# Redesigning a nanobody against a bacterial GH16 domain-containing protein

The target, a bacterial GH16 domain-containing protein: MRSAQILGIAFVSSIAFAPLAEAKSVSFSGYQWEVRGGQGGPGPNTWDDRNAWVDANGYLHLKIAWRNGRWTAAEVYMPQQRLGFGTYQFKVIGRPDLFDDNVVLGLFNYTRPDVGPDATNEIDIEFAKWGGSQPQMGNWAVYPAVTGIPYSHQAYPISLGGTYSTHRFQWSSSQVFFQALHGHQDGNVNQMASWLFNPPDSVQRVPQNPLPVHMNFWLFQGRAPKNGQEAEVVIAEFKFTPAP

The starting nanobody (VHH): QVQLVESGGGSVQAGGSLRLSCAASGSTSSIYVFGWFRQAPGKEREGVAALITAINFPYYANSVKGRFTVSLDNAKNTVYLQMNSLKPEDTALYYCAARRNTGVVQNKPSNFDYWGQGTQVTVSA

The site combined a strand surface, carrying the target's Trp140, Tyr156, Phe177 and Leu196, with a largely polar loop from Asn188 to Gln191. The nanobody's CDR2 covered the target's Phe177, the adjoining framework met the loop, and CDR3 lay against the target's Trp140, Tyr156 and Ser194. Numbering is sequential along each chain, not an antibody scheme.

Nothing was measured in the lab: structures and outcomes alike were computed. Each round started from the parent, the best design so far.

## Round 1: I55V and F57I

The I55V/F57I variant was predicted to bind far more weakly than the parent. In the parent's CDR2, Ile55 rested on the target's Phe177 and Leu196, and Phe57 on the target's Phe177, Gln179 and Asn188. Shrinking both may have left that patch poorly covered, but the variant could not be placed reliably, so its contacts are unknown.

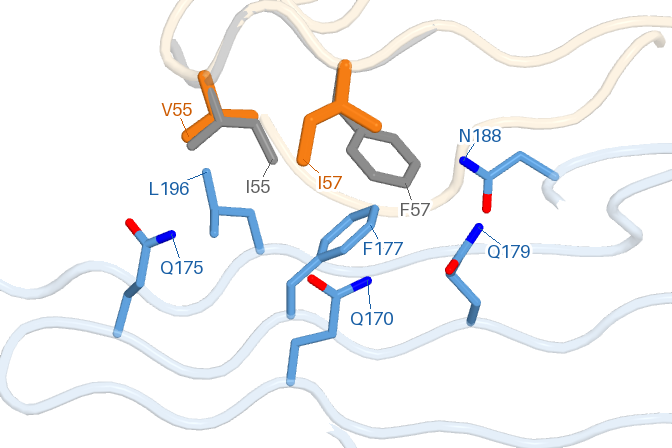
I55V and F57I laid onto the parent's pose near target Phe177 and Leu196, with old side chains gray, new ones orange and target residues blue. Dashes in these pictures mark polar contacts in a single prediction; the text goes by what most predictions agree on, which may be fewer bonds.

## Round 2: Y59I

After Y59I, predicted affinity was much higher. CDR2's Tyr59 had lain against Asn188 and Gln191 of the target loop, whereas isoleucine kept only Gln191. A compact aliphatic side chain probably fitted beside this loop more comfortably than a long phenolic one. The variant became the parent.

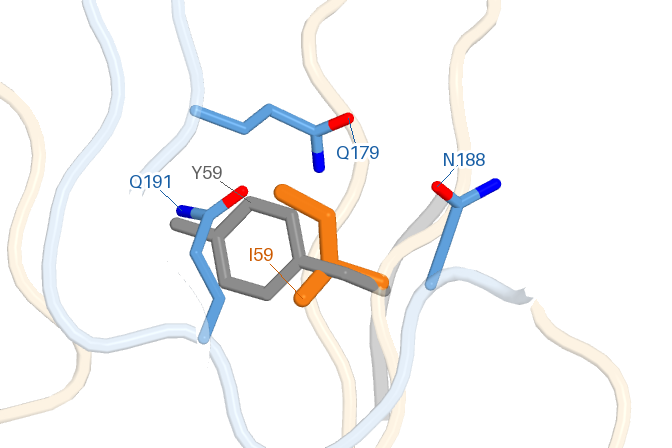
Y59I with target Gln179, Asn188 and Gln191.

## Round 3: R100K

With R100K present, modelled binding appeared essentially unaffected. The swap preserved a positive charge in CDR3, and neither side chain made lasting contact with the target. The parent stayed as it was.

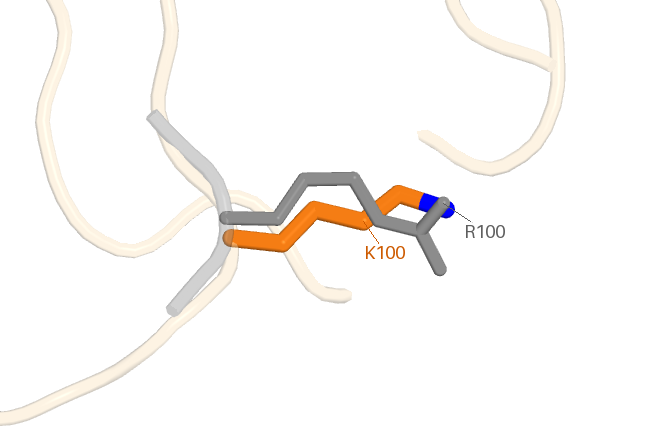
R100K, with no target residue near enough to draw.

## Round 4: R100K and T102S

The R100K/T102S variant gained predicted affinity, and both changes were carried forward. Since R100K alone had been neutral, the gain pointed to T102S, by itself or together with the lysine. Neither CDR3 position engaged the target steadily before or after, so the contacts do not explain it.

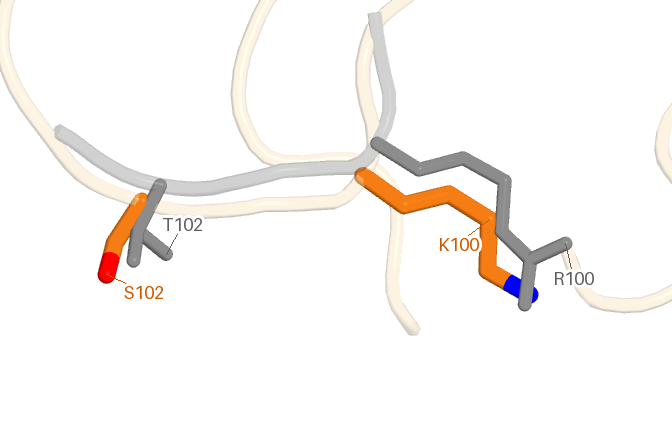
R100K and T102S, with no target residue within drawing distance.

## Round 5: V104T

The V104T variant's computed grip was far looser, and it was dropped. CDR3's Val104 had nestled against the target's Trp140, Gln154 and Tyr156. Threonine, similar in shape but with a hydroxyl replacing a methyl, traded that packing for a hydrogen bond to Gln154. The bond apparently could not repay the loss of nonpolar contact with the aromatic rings.

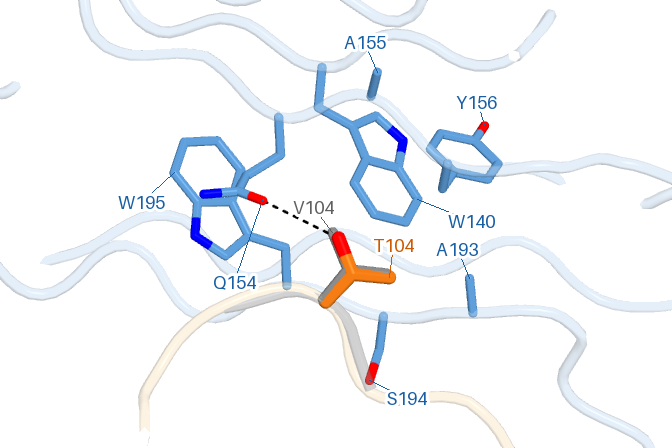
V104T among target Trp140, Gln154 and Tyr156.

## Round 6: A54I and G103L

Binding after A54I and G103L was predicted to fall sharply, and no dependable pose emerged. In the parent, CDR2's Ala54 had grazed the target's Leu196 and Asn198, and CDR3's Gly103 the target's Gln154, Ser194 and Trp195. Added bulk at either place may have crowded the interface. Neither change was kept.

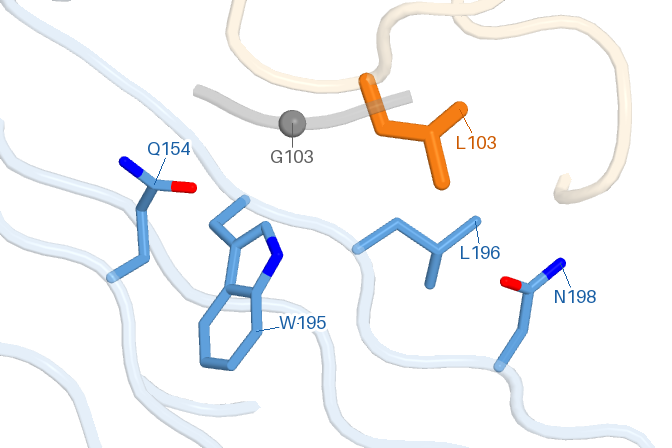
G103L near target Gln154, Trp195 and Leu196.

## Round 7: F57S and N107T

For F57S with N107T, computed binding was weaker than that of the parent, which was retained. Ser57 only brushed the target's Phe177 and Asn188, where the ring had packed, and CDR3's Thr107 lacked asparagine's faint contact with the target's Gln191 and Met192. CDR1's Tyr32 also stopped packing against the target's Leu196. Lost hydrophobic cover is a plausible cause, though the changes were not separated.

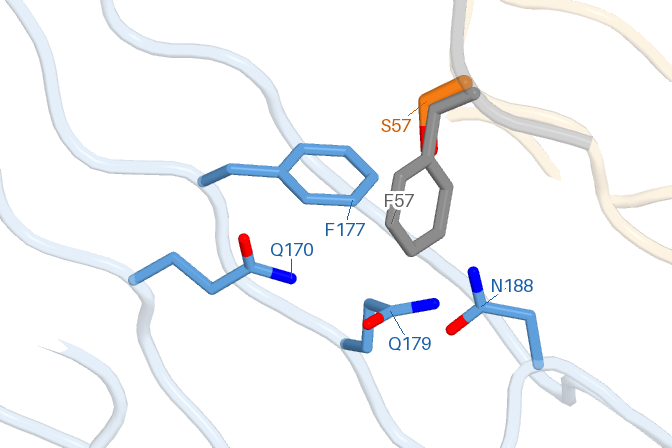
F57S with target Phe177, Gln179 and Asn188.

## Round 8: I55W and P58Q

After I55W and P58Q, expected affinity was much lower, and the pair was discarded. Trp55 still met the target's Phe177 and Leu196 and also reached its Gln175, while Gln58, like the proline, skimmed the target's Asn188. However, the nanobody's Tyr32 lost its hydrogen bond to the backbone of the target's Leu196. The large indole, or the loss of proline's stiffness, may have shifted the binding loops.

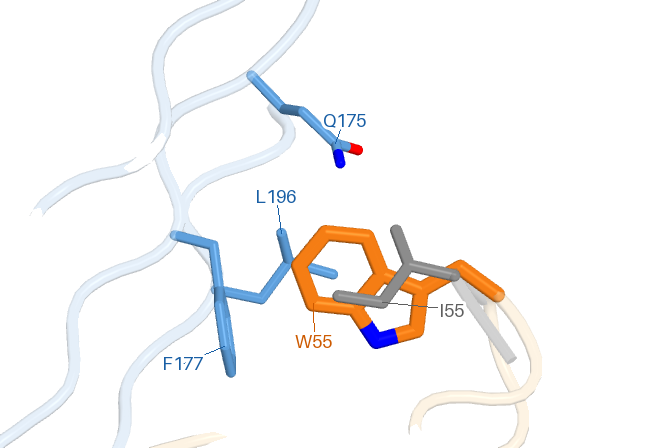
I55W beside target Gln175, Phe177 and Leu196.

## Round 9: F57Y and P58L

With F57Y and P58L, modelled binding appeared diminished, so the parent stood. Tyr57 kept the ring's packing and added hydrogen bonds to the target's Gln170, Gln179 and Asn188. Leu58 stayed at the fringe of the target's Asn188, and the nanobody's Tyr32 again lost its hydrogen bond. New polar bonds must repay the cost of displacing water, and perhaps these did not; removing the proline is another candidate.

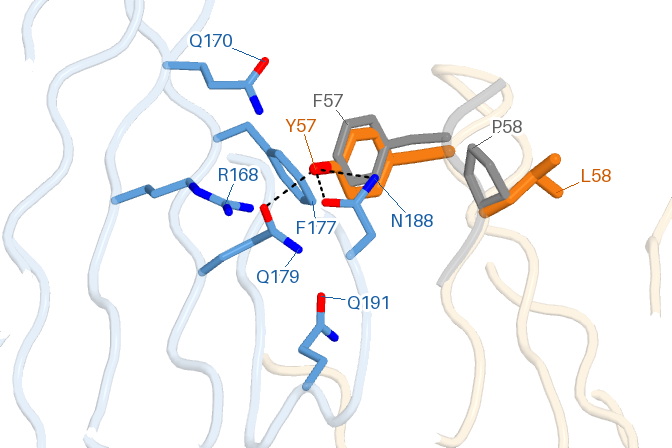
F57Y and P58L with target Gln170, Phe177, Gln179 and Asn188.

## Round 10: A54P and F57V

The A54P/F57V variant gained predicted affinity and became the parent. Pro54 settled onto the target's Leu196, which alanine had scarcely reached, while Val57 packed against the target's Phe177 alone. The nanobody's Tyr32 gave up both its packing and its hydrogen bond to Leu196, so neither was indispensable. Proline may have taken over that nonpolar surface while stiffening CDR2, but the credit belongs to the pair.

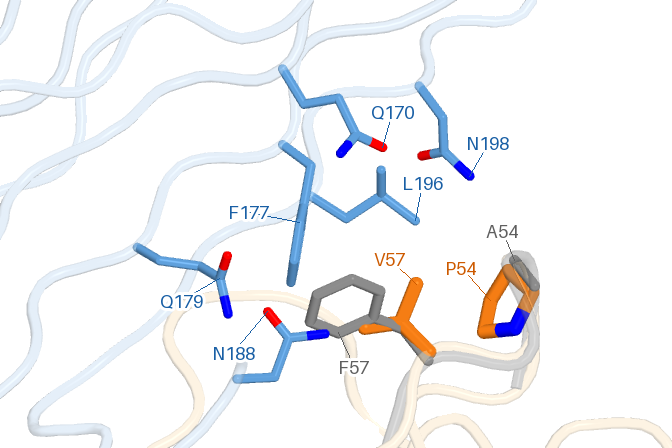
A54P and F57V with target Phe177, Asn188 and Leu196.

## Round 11: I55V and N107I

The I55V/N107I variant's predicted hold was looser, and it was set aside. Val55 still contacted the target's Phe177 and Leu196, but Ile107 found no steady partner. Elsewhere, the nanobody's Gln106 gained a hydrogen bond to the backbone of the target's Met192, while framework Asn62 lost its packing against the target's Asn190. Valine may have filled its space less well, though the contacts show no clear cause.

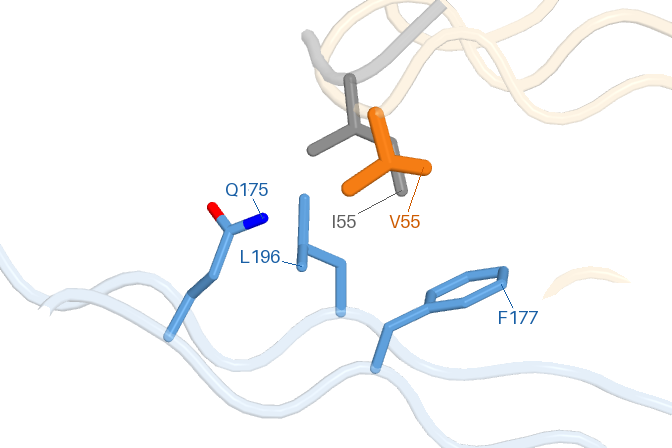
I55V beside target Gln175, Phe177 and Leu196.

## Round 12: V57F and I59Y

Binding after V57F and I59Y was computed to be reduced, and neither reversion was kept. Phe57 regained the target's Gln179 and Asn188, and Tyr59 also regained Asn188. The nanobody's Asn62 exchanged packing against the target's Asn190 for a backbone hydrogen bond. As in round 2, aromatic bulk seemed poorly suited to this polar loop despite touching more of it.

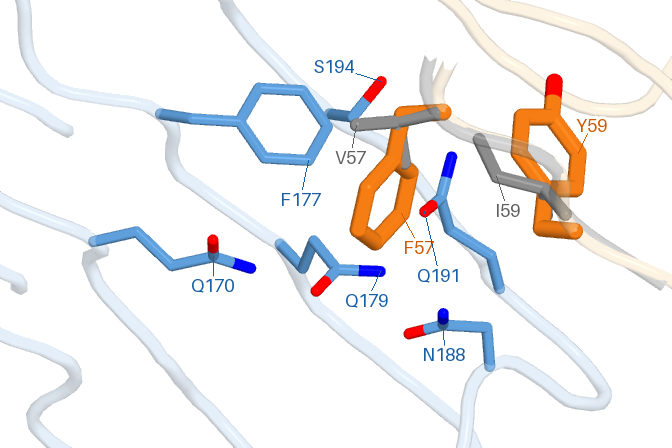
V57F and I59Y with target Phe177, Gln179, Asn188 and Gln191.

## Round 13: Y32N and I59Y

The Y32N/I59Y variant was modelled as far weaker than the parent and was not pursued. Asn32 lost tyrosine's remaining light touch on the target's Leu196, and Tyr59 again spanned the target's Asn188 and Gln191. Round 2 makes the restored tyrosine a likely contributor, leaving the cost of the CDR1 change uncertain.

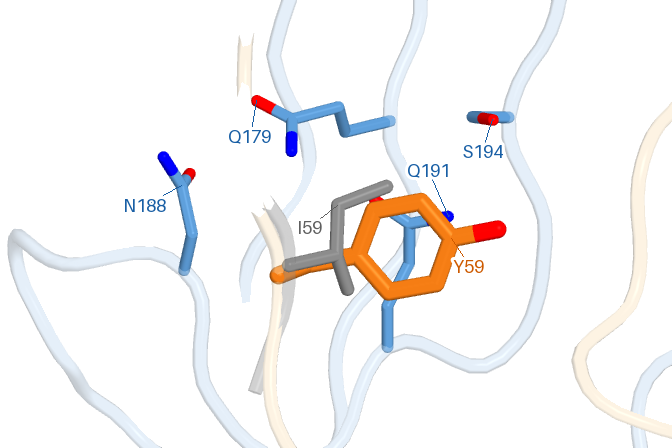
I59Y near target Asn188 and Gln191.

## Round 14: P54A and G103K

After P54A and G103K, predicted affinity was much lower, and the parent remained. The changes removed the proline that sat on the target's Leu196 and put a long, charged side chain where glycine had skirted the target's Ser194 and Trp195. Either could have hurt, and there was no trustworthy pose to inspect.

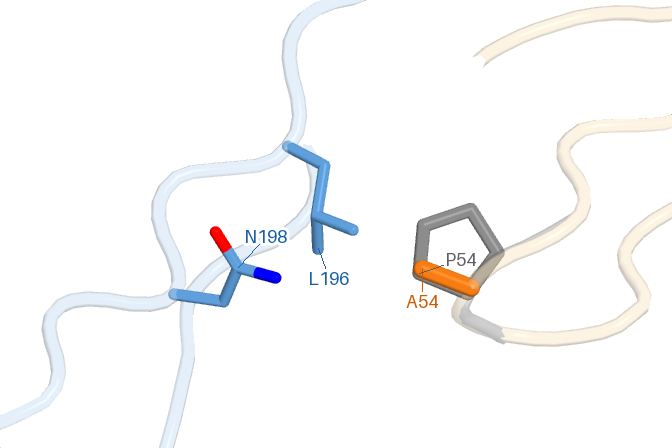
P54A laid onto the parent's pose, with target Leu196 and Asn198.

## Round 15: G103N and V105L

With G103N and V105L, modelled binding appeared greatly diminished, and both were dropped. In the parent's CDR3, Gly103 lay close to the target's Ser194 and Trp195, and Val105 bonded backbone to backbone with that serine. The variant's placement was uncertain, but larger side chains, or the loss of glycine's flexibility, could have disturbed this pairing.

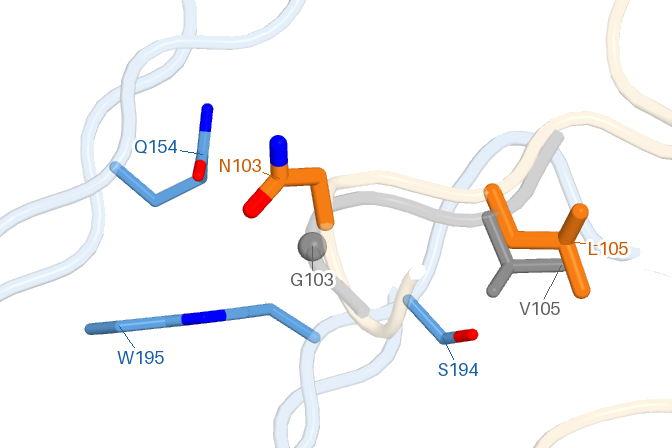
G103N and V105L near target Gln154, Ser194 and Trp195.

## The final design and what this target wants

The best design came from round 10. It carried A54P, F57V, Y59I, R100K and T102S, had a confidently modelled interface, and was predicted to bind far better than the start.

Its sequence: QVQLVESGGGSVQAGGSLRLSCAASGSTSSIYVFGWFRQAPGKEREGVAALITPINVPIYANSVKGRFTVSLDNAKNTVYLQMNSLKPEDTALYYCAARKNSGVVQNKPSNFDYWGQGTQVTVSA

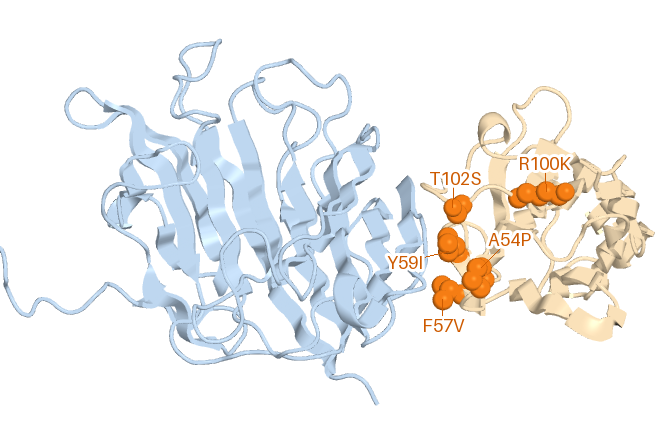
The final complex, with the target pale blue, the nanobody pale orange and side chains that differ from the start as orange spheres.

The predictions favor compact nonpolar side chains in CDR2: Ile52, Pro54, Ile55 and Val57 together covered the target's Phe177 and Leu196, and Ile59 met its Gln191. In CDR3 they favor nonpolar Val104 against the target's Trp140 and Tyr156, with Gln106 resting on the target's Pro157 and Ala193. Backbone hydrogen bonds tied the nanobody's Pro58 and Tyr60 to the target loop and its Val105 to the target's Ser194, while framework Asn62 and Lys65 leaned on the target's Val189.

The clearest things for a binder to avoid, each tested alone, are tyrosine at 59 and polar threonine at 104. The predictions also favor keeping the nanobody's Ile55, Pro58, Asn107 and especially Gly103, although these were only ever replaced alongside another change. On this surface they reward a snug nonpolar fit over larger rings or extra side-chain hydrogen bonds.